# Antibody side chains at a thioredoxin surface

The target is a thioredoxin from Eimeriidae: MPSQLVKSAQEYDAATQEGTVVVTFFATWNGPSRQIKPFVEEQSNKKEYANFKFVQVDADECPELTEREDVSSMPTLKIYKNGKCIQNLAGANVNTVSECLKKLIQAN

The starting binder is an antibody Fv: VH: QVQLEQSGAEVKKPGSSVKVSCKASGPTSTYGSMSWVRQAPGQGLEWMGRINTYYGDTNYAQKFQGRVTFTADKSTATSYMELRSLKSEDTAVYYCARRTVKPNLFAWDVWGLGTTVTVSS VL: DIVMTQSPLSLPVIPGEPASISCRSSQSLLLGDGFTYLDWYLQKPGQSPQLLIYLVSNRASGVPDRFSGSGSGTDFTLTISRVEAEDVGVYYCLQTLSLESLTFGGGTKLEIK

Residues are numbered sequentially along each chain, without an antibody numbering scheme. All structures here are models, and every statement about binding is a prediction drawn from them rather than a measurement.

The site spans a helical, largely acidic stretch of the target from Pro63 to Glu69, the loop from Asp70 to Met74 that follows it, and nearby loop residues including Trp29, Asp60 and Gly91. In the starting complex, heavy-chain CDR-H2 meets target Arg68, Glu69 and Asp70, while CDR-H3 reaches Glu67, Ser72 and Trp29. The light chain lies along target Ser72, Ser73 and Gly91. Each candidate is built from the baseline, the best design so far, and compared with it.

1. Heavy-chain N52R and Y54K, both in CDR-H2, together give far lower predicted affinity. In the baseline, Asn52 hydrogen-bonds to target Asp70 and the backbone of target Arg68, while Tyr54 rests against that arginine. The candidate cannot be placed reliably on the target, so its new contacts are unknown. Two long, positive side chains beside Arg68 may bring crowding and repulsion, but their effects cannot be separated. The starting design remains the baseline.

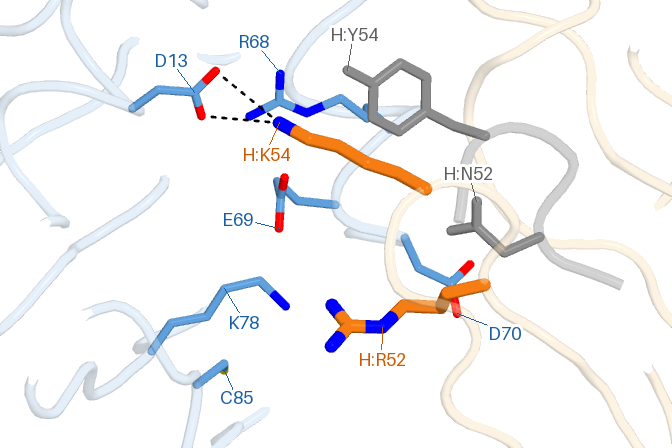
Heavy-chain N52R and Y54K near target Arg68, Glu69 and Asp70, with old side chains in gray, new ones in orange and target residues in blue. Here and below, any dashes link polar atoms that lie close in one sampled model; a bond that most other predictions lack is treated as absent in the text.

2. With heavy-chain N52H alone, computed binding goes down sharply. Again the model finds no dependable arrangement of the complex. Histidine can form hydrogen bonds, but its ring is bulkier than an amide and presents its polar atoms differently. The likely lesson is that Asn52 has the particular size and geometry needed to bridge target Arg68 and Asp70, and it stays.

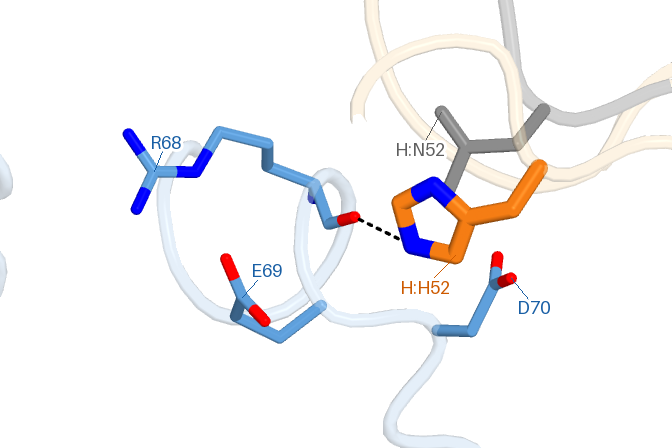
Heavy-chain N52H beside target Arg68, Glu69 and Asp70.

3. Light-chain Y37R, in CDR-L1, makes predicted affinity higher. The tyrosine lies against target Ser73, whereas the arginine donates a hydrogen bond to the backbone of target Ser72. A flexible donor plausibly suits the exposed carbonyl of this loop better than an aromatic ring does. Elsewhere, heavy-chain Tyr31 gains contact with target Arg68, and light-chain Leu31 loses contact with target Gly91. This candidate becomes the baseline.

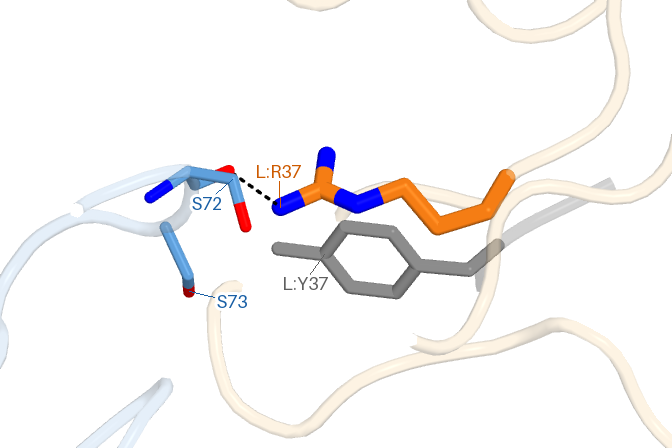
Light-chain Y37R beside target Ser72 and Ser73.

4. Predicted affinity is lower after heavy-chain Y54S. The serine still touches target Arg68, and new contacts appear nearby, including a hydrogen bond from heavy-chain Tyr55 to that arginine. The contacts alone therefore do not explain the loss. One possibility is that the broad face of tyrosine covers the arginine much better than a short serine can. Tyr54 is retained.

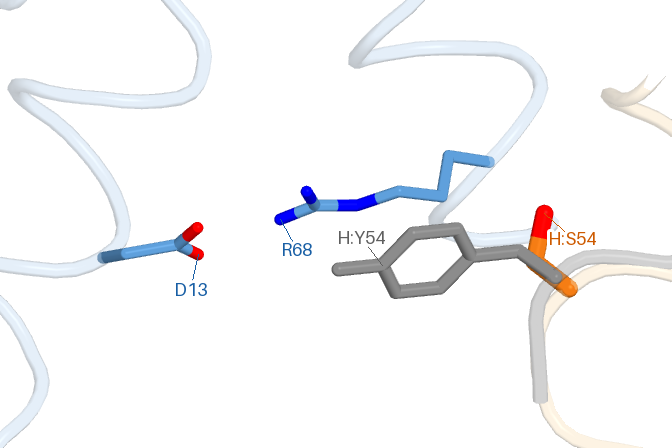
Heavy-chain Y54S with target Arg68 and Asp13.

5. Heavy-chain R99F and P103G, both in CDR-H3, send computed binding up. In the current baseline Arg99 forms a salt bridge with target Glu67; the phenylalanine gives this up and lies against target Ser72. Pro103 touches target Asp60, whereas the glycine uses its backbone to hydrogen-bond to target Trp29. Heavy-chain Val101 also gains a backbone hydrogen bond to Glu67. The loop may be settling into a better fit while heavy-chain Arg98 continues to pair with Glu67. Neither change can be credited alone, and both enter the baseline.

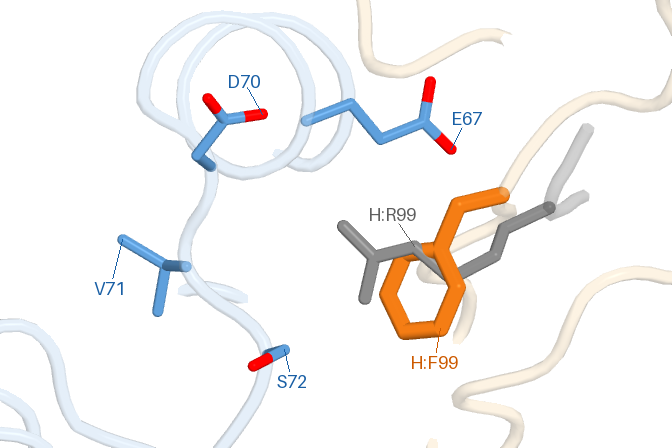
Heavy-chain R99F near target Glu67, Asp70, Val71 and Ser72.

6. Computed binding goes down when heavy-chain V101P is combined with heavy-chain N104G. Val101 sits against target Thr66 and Glu67 and makes a backbone hydrogen bond to the latter; the proline merely grazes target Ser72. Gly104 loses the contact that asparagine makes with target Trp29. Heavy-chain Ser29, Phe99 and Phe106 also lose contacts, with target Glu64, Ser72 and Trp29 respectively. Proline lacks a backbone NH and restricts the chain, so it could disturb the whole loop, though this pair does not isolate it. Neither change is kept.

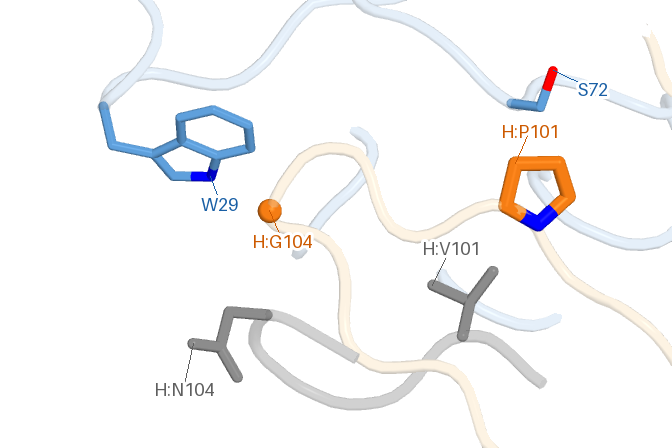
Heavy-chain V101P and N104G near target Trp29 and Ser72, with the old binder laid onto the new pose.

7. Heavy-chain N104G by itself leaves predicted affinity essentially unchanged. The contact with target Trp29 dwindles to a light touch, suggesting that the asparagine side chain contributes little. This also points to the proline, alone or in combination with the glycine, as the source of the previous loss. The baseline keeps Asn104.

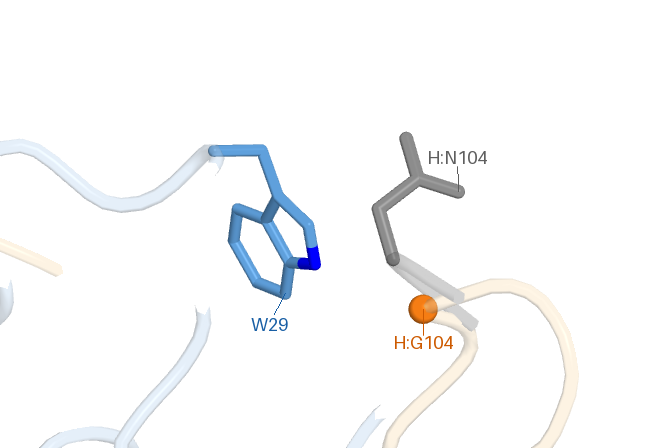
Heavy-chain N104G beside target Trp29.

8. Light-chain L99E, in CDR-L3, gives lower predicted affinity. Leucine fits against target Asp70 and Ser72, while glutamate places a negative charge close to Asp70. Trading a nonpolar contact for repulsion between carboxylates is the likely cost, and Leu99 stays.

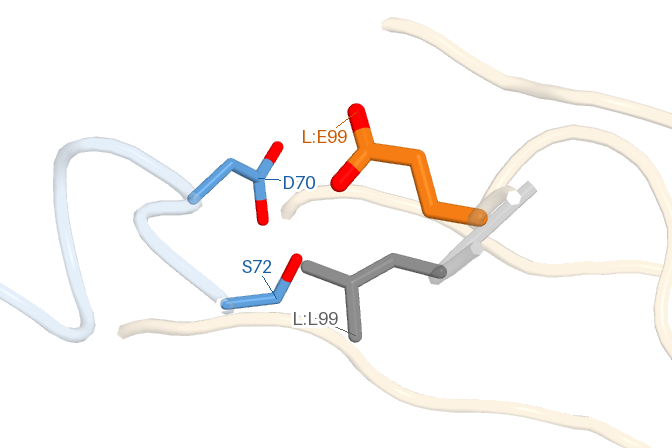
Light-chain L99E near target Asp70 and Ser72.

9. When heavy-chain Y55R and G103E are made together, computed binding drops steeply. Tyr55 lies against target Glu69 and hydrogen-bonds to it. Arginine forms a salt bridge with that glutamate, but also approaches the positive charge of target Arg68. Glu103 preserves the backbone hydrogen bond to target Trp29, although it adds bulk and negative charge near an acidic surface. Either change could be responsible; evidently a new salt bridge does not guarantee a gain. The baseline stands.

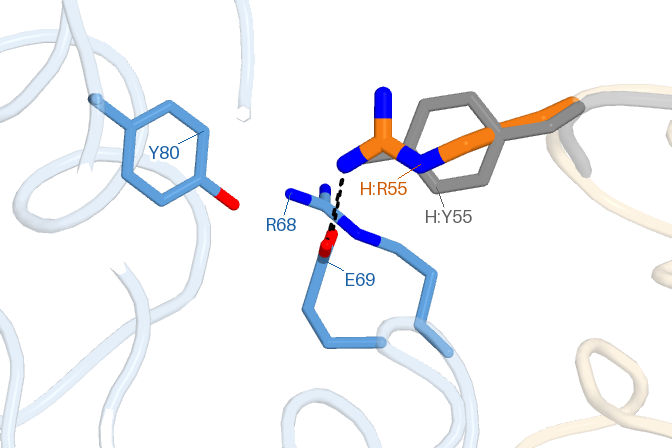
Heavy-chain Y55R near target Arg68, Glu69 and Tyr80.

10. Heavy-chain D57N with heavy-chain N104G yields about the same predicted affinity. Asp57, in CDR-H2, is close to the like charge of target Asp70, and the neutral asparagine only brushes that residue. Gly104 again has little contact with target Trp29, and light-chain Phe35 loses its own contact there. Since N104G alone is neutral, the repulsion from Asp57 appears to cost little. Neither change is carried forward.

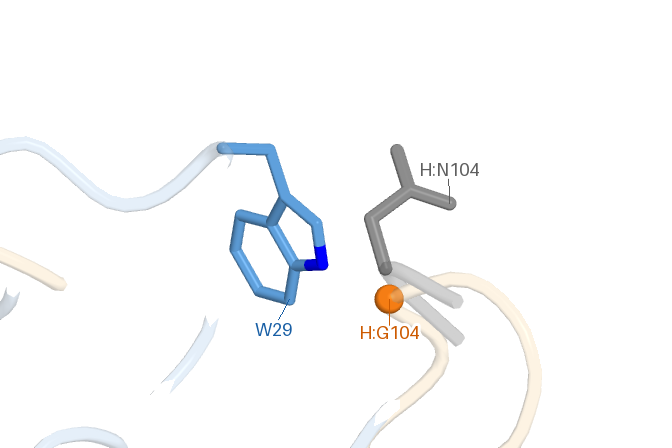
Heavy-chain N104G, one of this candidate's changes, beside target Trp29.

11. Predicted affinity is far lower with heavy-chain F99L. Phenylalanine rests on target Ser72, but leucine makes only glancing contact with Ser72 and Glu67. Heavy-chain Phe106 also loses its contact with target Trp29. Hydrophobicity alone is apparently insufficient: the reach and flat shape of the ring may both fill this space and support the rest of CDR-H3. Phe99 remains.

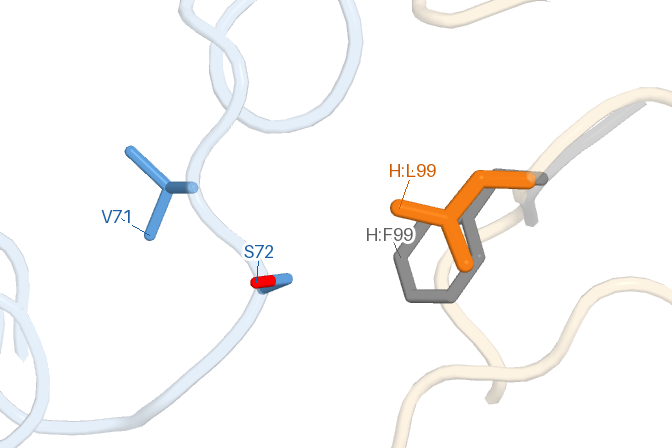
Heavy-chain F99L near target Val71 and Ser72.

12. Pairing heavy-chain N104G with light-chain L31H holds computed binding about level. Gly104 only skims target Trp29 and Asp60. In CDR-L1, Leu31 has slight contact with target Ser73, whereas histidine lies against target Ala90. Heavy-chain Val101 gains contact with target Pro63, and light-chain Arg37 loses contact with Ser73. These exchanges seem either minor or balanced, and the baseline is unchanged.

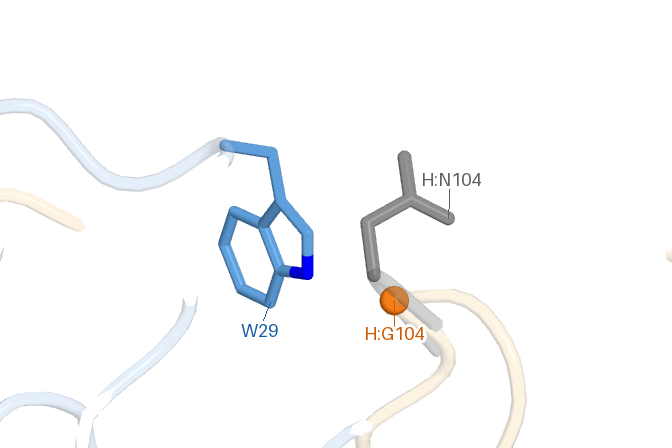
Heavy-chain N104G, the CDR-H3 change in this candidate, next to target Trp29.

13. Heavy-chain V101W makes no clear difference to predicted affinity. Tryptophan keeps the backbone hydrogen bond to target Glu67, reaches target Trp29, Ala59, Pro63 and Met74, and hydrogen-bonds to target Asp60. However, it gives up valine's contact with target Thr66, heavy-chain Phe106 loses Trp29, and light-chain Arg37 loses Ser73. The large ring may gain its contacts at its neighbors' expense. The baseline keeps Val101.

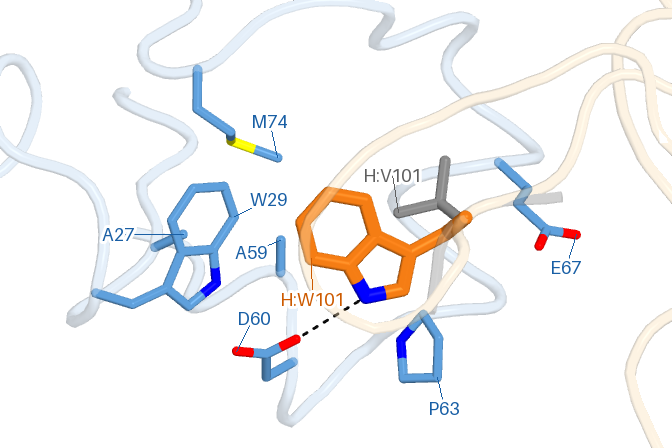
Heavy-chain V101W among target Trp29, Ala59, Asp60, Pro63, Glu67 and Met74.

14. After heavy-chain T100H, computed binding stays much as it is. Both threonine and histidine make only marginal contact with target Glu67, so this CDR-H3 side chain probably contributes little directly. Heavy-chain Asp57 is no longer close to target Asp70, again without evident benefit. Thr100 is kept.

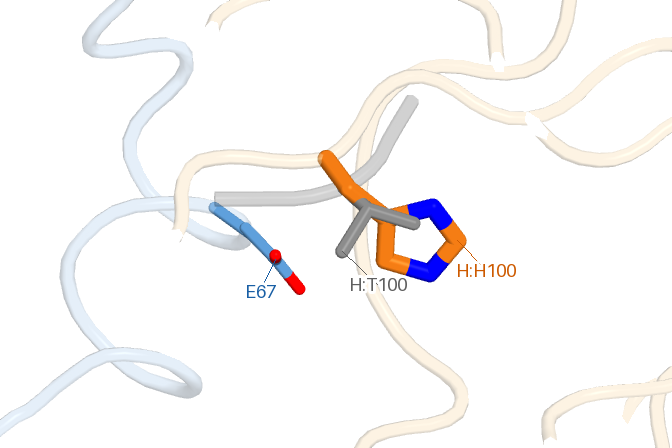
Heavy-chain T100H near target Glu67.

15. Heavy-chain R50G and G103S together bring computed binding far down. Arg50, in CDR-H2, forms a salt bridge with target Asp70, while glycine makes no lasting contact. Ser103 loses the backbone hydrogen bond to target Trp29 and only grazes Trp29 and Asp60. The close approach of heavy-chain Asp57 to Asp70 also disappears. Both the lost salt bridge and the lost hydrogen bond are plausible causes, and this candidate cannot distinguish them. The baseline is retained.

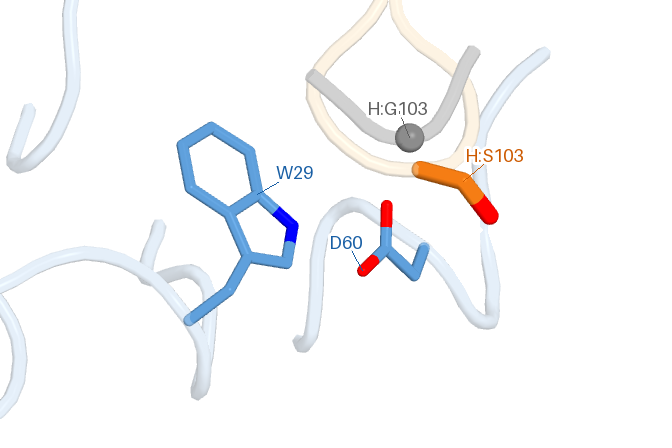
Heavy-chain G103S near target Trp29 and Asp60.

The best design overall is candidate 5, which carries light-chain Y37R and heavy-chain R99F and P103G. Its interface is modeled with confidence, and its predicted affinity is far higher than that of the starting design.

Its sequences are: VH: QVQLEQSGAEVKKPGSSVKVSCKASGPTSTYGSMSWVRQAPGQGLEWMGRINTYYGDTNYAQKFQGRVTFTADKSTATSYMELRSLKSEDTAVYYCARFTVKGNLFAWDVWGLGTTVTVSS VL: DIVMTQSPLSLPVIPGEPASISCRSSQSLLLGDGFTRLDWYLQKPGQSPQLLIYLVSNRASGVPDRFSGSGSGTDFTLTISRVEAEDVGVYYCLQTLSLESLTFGGGTKLEIK

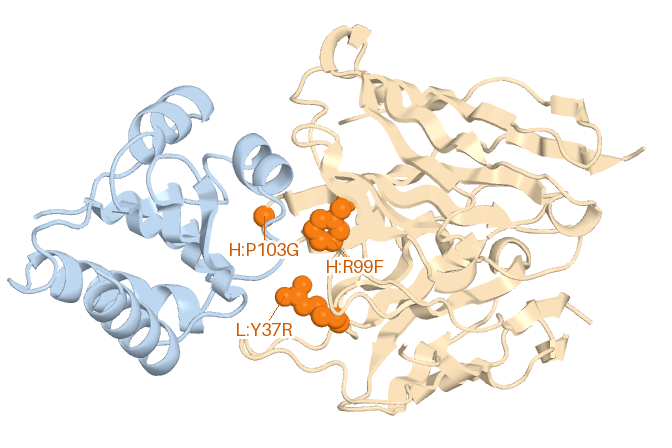
The final complex, with the target in pale blue, the binder in pale orange and side chains that differ from the start as orange spheres.

Against target Arg68 to Asp70, the predictions favor a precise set of heavy-chain partners: a compact amide at 52, an aromatic ring at 54 and, on the less direct evidence of paired changes, arginine at 50 and tyrosine at 55. Along target Ser72 and Ser73, they favor phenylalanine at heavy-chain 99, arginine at light-chain 37 to reach the backbone, and nonpolar leucine at light-chain 99. Target Glu67 is met by heavy-chain Arg98 and the backbone of position 101, where valine and tryptophan serve about equally. Target Trp29 is met by heavy-chain Phe106 and the backbone of Gly103, a glycine tested only alongside other changes.

The changes tried at heavy-chain 57, 100 and 104 and light-chain 31 appear to matter little. The predictions argue against bulkier residues at heavy-chain 52, smaller ones at heavy-chain 54 and 99, and an acid at light-chain 99. Less certainly, they also disfavor proline at heavy-chain 101 and added positive charge beside target Arg68.